The starting design is a 120-residue nanobody modelled against a largely helical surface of the gene 5.5 protein from Enterobacteria phage T3.

Target sequence: MAITKKFKVSFDVTLKLDSETEELMREKILDLAHRAGAGEEITPMDRELLVQALTRGPDGAAAFAVRQGIRNAVKEMFEETSDKSLLKLSPATVREVF

Starting binder sequence: QLQLVESGGGLVQAGGSLRLSCTASGFSFEMGWFRQGPGKEREFVASIDLILGLTYYADSVKGRFTISRDNAKNTLYLQMNSLKSEDTAVYYCAAGFFIGTKDAEEYDYWGKGTRVTVSS

In silico complex, binder last:
């Protein structure tokens, strides 16, 4: 008889963004806005980053980038290190906590 | 604007080793290396995320190249061992805000590159 168990894993990540990095993010958002306004193609990820900046401000853009990054990192770590014949990983859920 | 300056490129014999460095003027979420060989498109080599500390490698370099970072010096390293002629390329340091991506278009900041030539 095979044994099947499901687990939910959670952990907190704290981001402390210094002023230099905040400025780099702001510069990127301004560049994306200009390029999008000029009709230039931008990546789907950059488009969503711009939407988050416009709707939730630069803090929202940073939060989006981190959430997407953590989802990708967990996915890549699982694909790199685990035996998929034994383990399945659902897409990670990453949400901001207040 | 984030500035990235690579160094450490040069001529090396096949089977040899070389260590590339990239000094950054600021901090981002992901740093990595891309390379462009003669007549080829720029391709992903390796990256390290600065939030979880995870490293990512292209299959062609896995086991031979090691990416690392010195946070105090804000410097990214690429240790290249067992070099092959197909590793000949201009190597570019890159940085951005999207973690775990191998897509060059999702990296925002680029160095001017450092040339690596692997001779037989």

Numbering runs sequentially along each chain, without an antibody scheme. The binder's Phe29, Phe97 and Phe98 cover a mostly hydrophobic patch that includes target Leu24, Met25, Leu49 and Val66. Binder Ile99, Leu54 and Tyr56 lie along the target helix from Gly69 to Met77, and binder Asp108 pairs with target Lys28.

All structures are computed, and each substitution's effect is inferred from them, not measured. Each mutant is made from, and compared with, the best design so far, called the reference.

## Mutant 1: F98A

Problem: Does F98A leave the binder's predicted affinity intact?

Solution: No, predicted affinity drops. Phe98 rests against target Met45, Asp46, Leu49 and Ala65, a surface that alanine's methyl group probably cannot cover. The mutant has no reliable placement, and the starting design remains the reference.

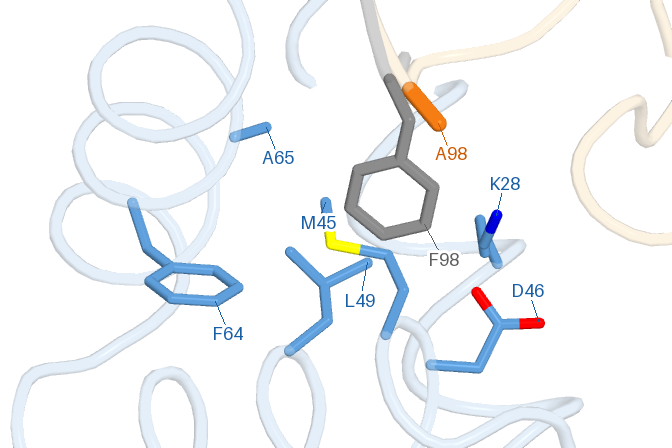
F98A, with the old side chain gray, the new one orange, and target residues including Met45, Asp46 and Leu49 blue. In every panel, a dashed line is a polar contact in that particular model; some don't hold up in repeat predictions, and the text doesn't count them.

## Mutant 2: F27L

Problem: Is F27L a predicted improvement over the reference?

Solution: No, it is on par, and is not kept. Phe27 hydrogen-bonds to target Thr21 through backbone, whereas leucine only grazes target Asp18, Thr21 and Leu24. Binder Leu54 also loses target Ala73, and binder Ile99 its bond to target Asn72, at no evident cost.

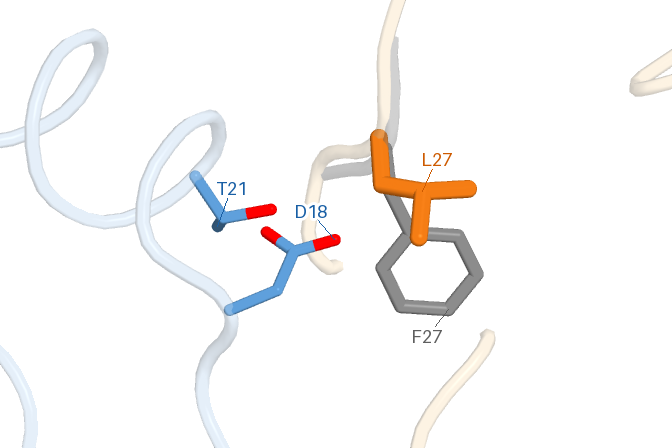
F27L beside target Asp18 and Thr21.

## Mutant 3: F29L, F97G, F98R

Problem: Judge F29L, F97G and F98R together: does predicted binding drop?

Solution: Yes, it drops, so the reference stands. All three rings leave the hydrophobic patch, and no dependable pose emerges. Lost packing is a likely cause, but this mutant cannot apportion the blame.

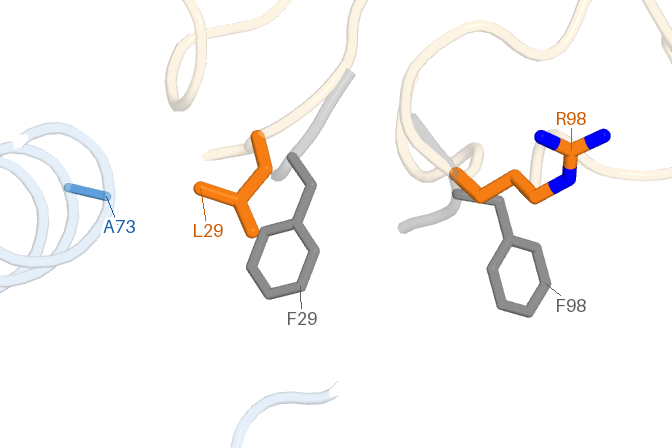
F29L and F98R with target Ala73, the old binder laid onto the new pose.

## Mutant 4: F97Y, E105H, D108Y

Problem: After F97Y, E105H and D108Y, does modelled binding go down?

Solution: Yes, it goes down, and the set is dropped. In the reference, Phe97 touches target Leu24, Met25 and Lys28, while binder Glu105 is peripheral. Tyrosine cannot reproduce Asp108's salt bridge to target Lys28, but with an uncertain pose and several substitutions, the cause stays open.

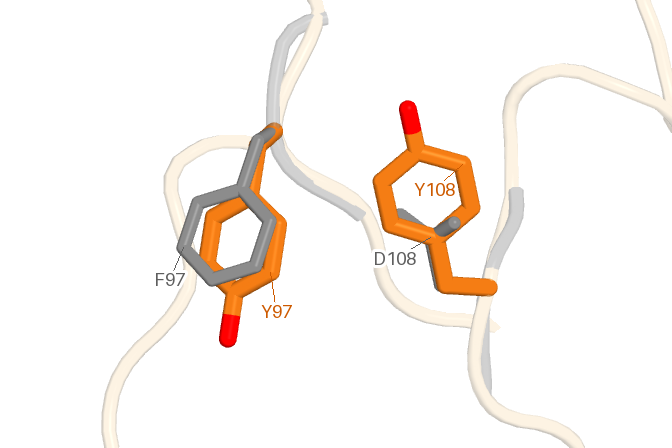
F97Y and D108Y, with the old binder superimposed on the new pose.

## Mutant 5: F98V

Problem: Is F98V expected to make the binder stickier?

Solution: No, about equally sticky, so Phe98 stays. Branched valine may preserve more of the packing near target Met45 and Leu49 than alanine does, though its contacts cannot be assigned with confidence.

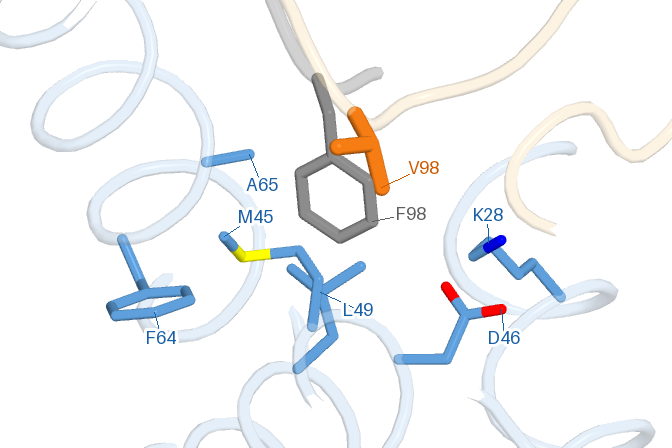
F98V among target Met45, Asp46, Leu49 and Ala65.

## Mutant 6: F98R

Problem: With F98R, would the modelled binder hold the target more firmly?

Solution: No, less firmly, and arginine is rejected. It could in principle pair with target Asp46, but no trustworthy pose shows this. Burying a charge beside target Met45 and Leu49 may cost more than it returns.

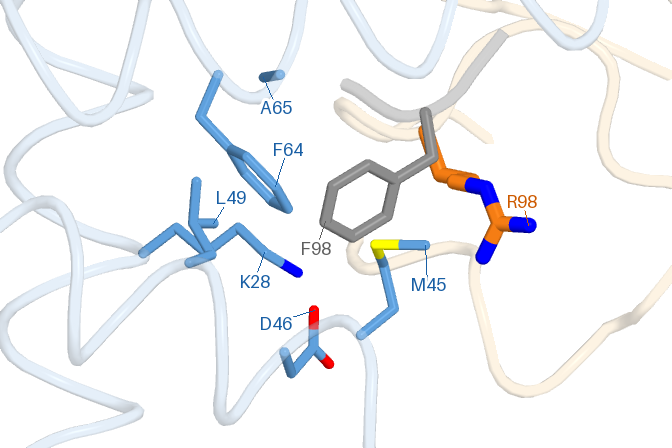
F98R near target Lys28, Met45, Asp46 and Leu49.

## Mutant 7: F97G

Problem: Does F97G leave computed affinity intact?

Solution: No, computed affinity falls, and Phe97 is retained. Glycine has no side chain to lay against target Leu24, Met25 and Lys28, and it can loosen the binder's loop. Either effect could matter, as the new pose is unresolved.

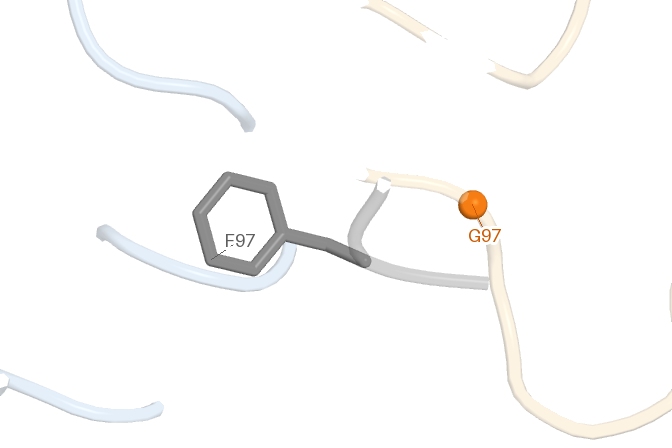
F97G, with the old binder overlaid on the new pose.

## Mutant 8: F27S, D108F, Y109F

Problem: Do F27S, D108F and Y109F improve on the reference's predicted binding?

Solution: No, the mutant is on par, and is set aside. The original residues contact target Thr21, Lys28 and Leu24, respectively, while the new contacts are uncertain. Phenylalanine cannot form a salt bridge, so the one at binder position 108 may be dispensable in this combination.

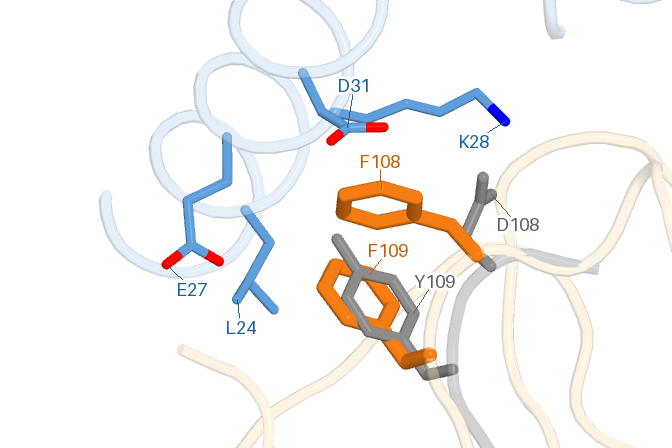
D108F and Y109F beside target Leu24, Glu27, Lys28 and Asp31.

## Mutant 9: D108E

Problem: Judge D108E: does predicted binding drop?

Solution: Yes, it drops, so Asp108 stays. Glutamate keeps the charge that pairs with target Lys28 but reaches one carbon farther, perhaps fitting poorly near acidic target residues such as Asp46. Without a credible pose, that is conjecture.

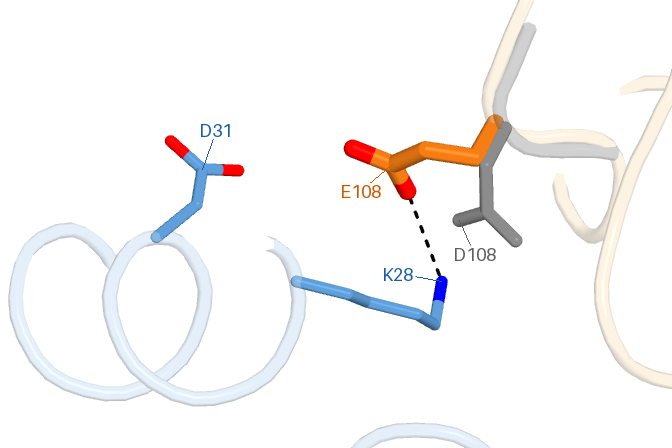
D108E near target Lys28 and Asp31.

## Mutant 10: F97E

Problem: After F97E, does modelled binding go down?

Solution: No, it stays level, and the reference is unchanged. Contacts do not explain why an acid can replace a ring lying against target Leu24 and Met25, and the mutant's placement is doubtful. Given glycine's result, having a side chain here may matter more than having an aromatic one.

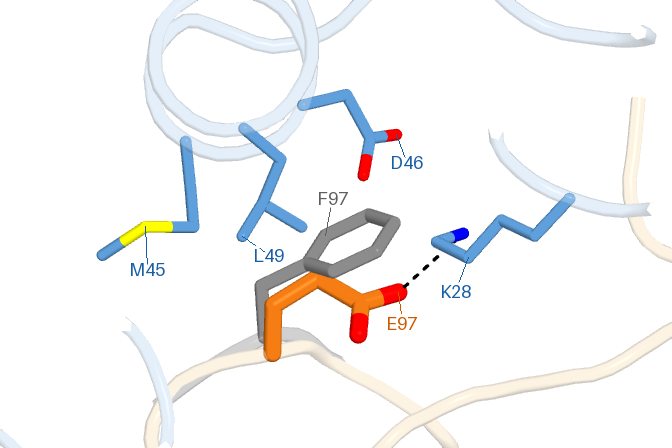
F97E with target Lys28, Met45, Asp46 and Leu49, the old binder laid onto the new pose.

## Mutant 11: L54T, F97M, I99Q

Problem: Are L54T, F97M and I99Q predicted to make the binder stickier?

Solution: No, about equally sticky, and none is adopted. Met97 and Gln99 reproduce their predecessors' contacts, while Thr54 keeps target Ala73 and trades Met77 for Glu76. Some contacts shift elsewhere, but the largely preserved packing probably accounts for the tie.

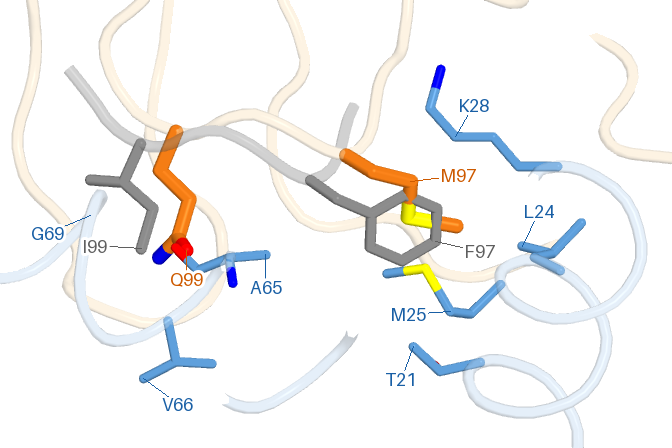
F97M and I99Q with target Leu24, Met25, Lys28 and Gly69.

## Mutant 12: G100R

Problem: With G100R, would the modelled binder hold on more firmly?

Solution: No, about as firmly as before, so Gly100 stays. Glycine only brushes target Asn72 and Glu76. Arginine might reach that acid, but the pose is too uncertain to establish a salt bridge.

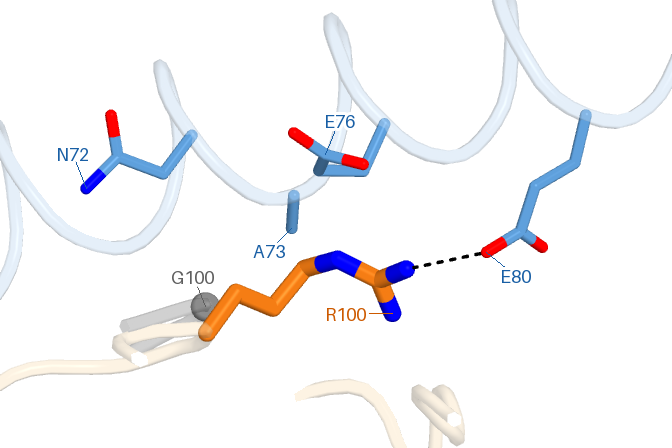
G100R near target Asn72, Glu76 and Glu80.

## Mutant 13: I99M

Problem: Does I99M leave predicted affinity unchanged?

Solution: No, predicted affinity increases slightly, and this mutant becomes the reference. Methionine keeps isoleucine's packing against target Gly69 and its backbone hydrogen bond to target Asn72, and adds target Val66. A glycine leaves a hollow on a helix, which the longer, unbranched side chain may fill better.

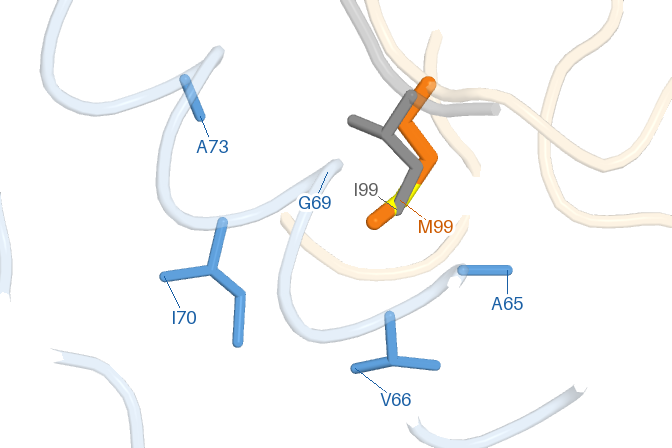
I99M against target Val66, Gly69, Ile70 and Ala73.

## Mutant 14: F29L

Problem: Is F29L a predicted improvement over the new reference?

Solution: No, it is on par, and Phe29 remains. The ring meets target Leu17, Met25, Ala65 and Val66, whereas leucine settles against target Thr21. The contacts do not explain why giving up that packing costs so little.

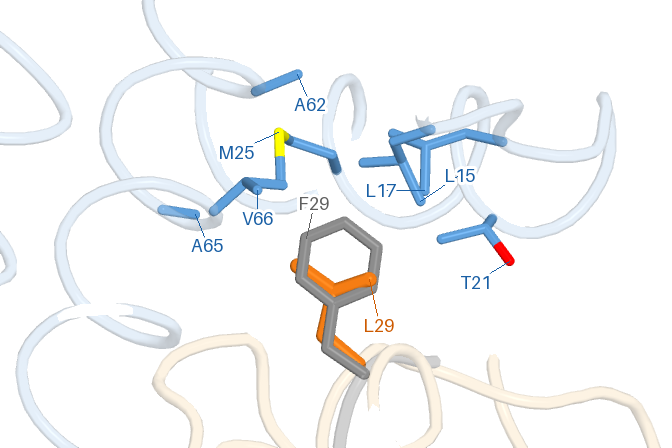
F29L among target Leu17, Thr21, Met25 and Val66.

## Mutant 15: E105K

Problem: Judge E105K: does computed binding drop?

Solution: No, it holds steady, and lysine is not carried forward. Both side chains merely skim target Thr43 and Asp46, so the charge reversal is probably softened by solvent. Small rearrangements elsewhere bring no net gain.

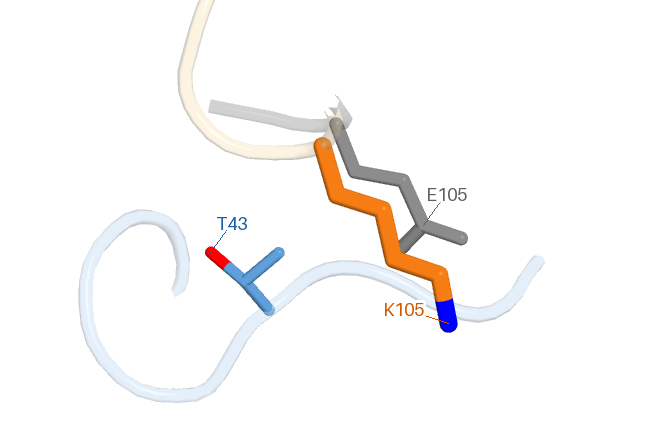
E105K beside target Thr43.

## Mutant 16: E30Q, F98Y, T101V

Problem: After E30Q, F98Y and T101V, does predicted binding go down?

Solution: No, it goes up instead, and all three join I99M in the reference. Tyr98 keeps the ring's contacts with target Met45, Asp46 and Leu49, adds Lys28, and hydrogen-bonds to Asp46. A ring bearing a hydroxyl suits a hydrophobic site with an acid at its edge.

Binder position 30 has no steady contact before or after, and position 101 still only grazes target Asn72. Elsewhere, binder Phe29 gains target Leu15, binder Tyr56 gains target Ala73, and binder Phe97 loses target Lys28. F98Y offers a plausible explanation, but no mutant isolates it.

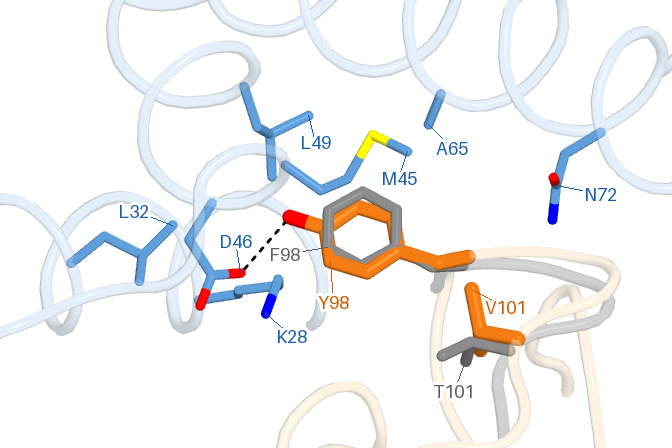
F98Y and T101V with target Lys28, Met45, Asp46, Leu49 and Asn72.

## Mutant 17: Y56F

Problem: Is Y56F expected to make the binder stickier?

Solution: Yes, it is predicted to be stickier, and it becomes the reference. Removing the hydroxyl gives up a hydrogen bond to the backbone of target Ala73, yet the ring keeps target Ala73, Glu76 and Glu80 and gains Met77. Better nonpolar packing seems to outweigh both that bond and a lost salt bridge between binder Lys102 and target Glu76.

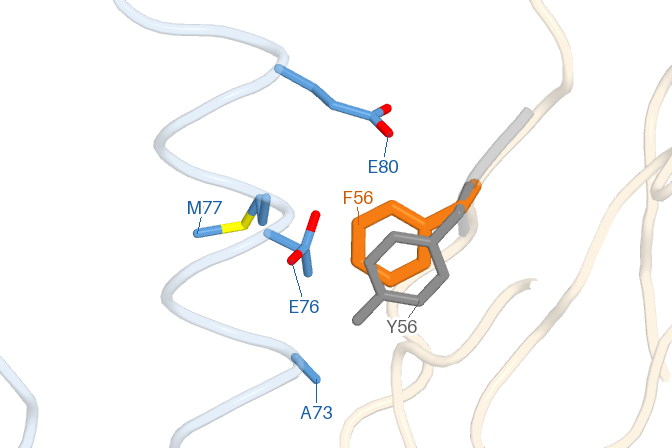
Y56F against target Ala73, Glu76, Met77 and Glu80.

## Mutant 18: M99I

Problem: With M99I, would the modelled binder hold on more firmly?

Solution: No, less firmly, so Met99 stays. In this reference, methionine spans target Gly69, Ile70 and Ala73. Isoleucine retains only Gly69 and the backbone bond to Asn72, and binder Tyr98 loses target Leu49. The reversal supports the inference that reach along this helix matters.

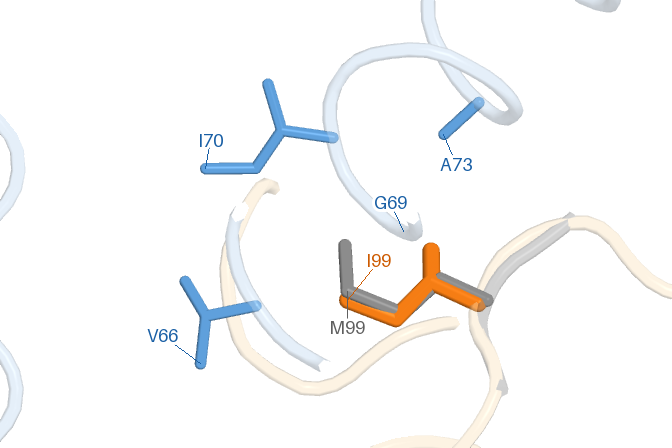
M99I beside target Val66, Gly69, Ile70 and Ala73.

## What this target wants

The best design is mutant 17, carrying E30Q, Y56F, F98Y, I99M and T101V. Its predicted binding is far better than the starting design's, and its interface is modelled with moderate confidence.

Final binder sequence: QLQLVESGGGLVQAGGSLRLSCTASGFSFQMGWFRQGPGKEREFVASIDLILGLTFYADSVKGRFTISRDNAKNTLYLQMNSLKSEDTAVYYCAAGFYMGVKDAEEYDYWGKGTRVTVSS

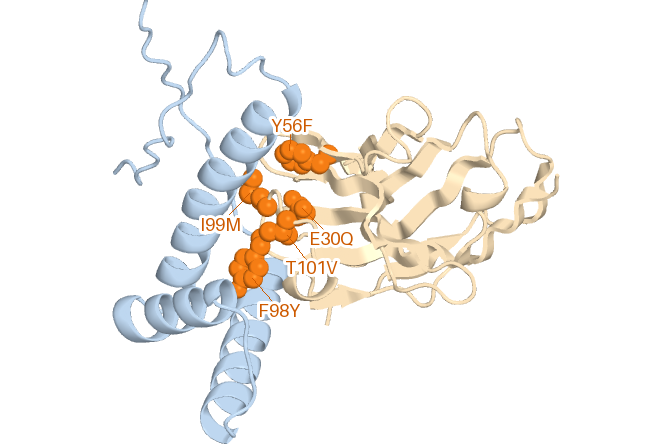
The final complex, with the target pale blue, the binder pale orange, and side chains that differ from the start as orange spheres.

The predictions favor nonpolar packing along the target helix from Gly69 to Met77. The clearest evidence is for a long, flexible methionine at binder position 99 and phenylalanine over tyrosine at 56. At binder position 98 they favor hydrophobic bulk against target Met45 and Leu49. Tyrosine there also bonds to target Asp46, though its benefit appears only in combination.

Binder Phe29 and Phe97 cover the neighboring hydrophobic surface but tolerate some replacements. Opposite target Lys28, binder position 108 does better with aspartate than with glutamate.

The predictions argue against alanine or arginine at binder position 98 and glycine at 97, and show no reward for positive charge at 100 or 105.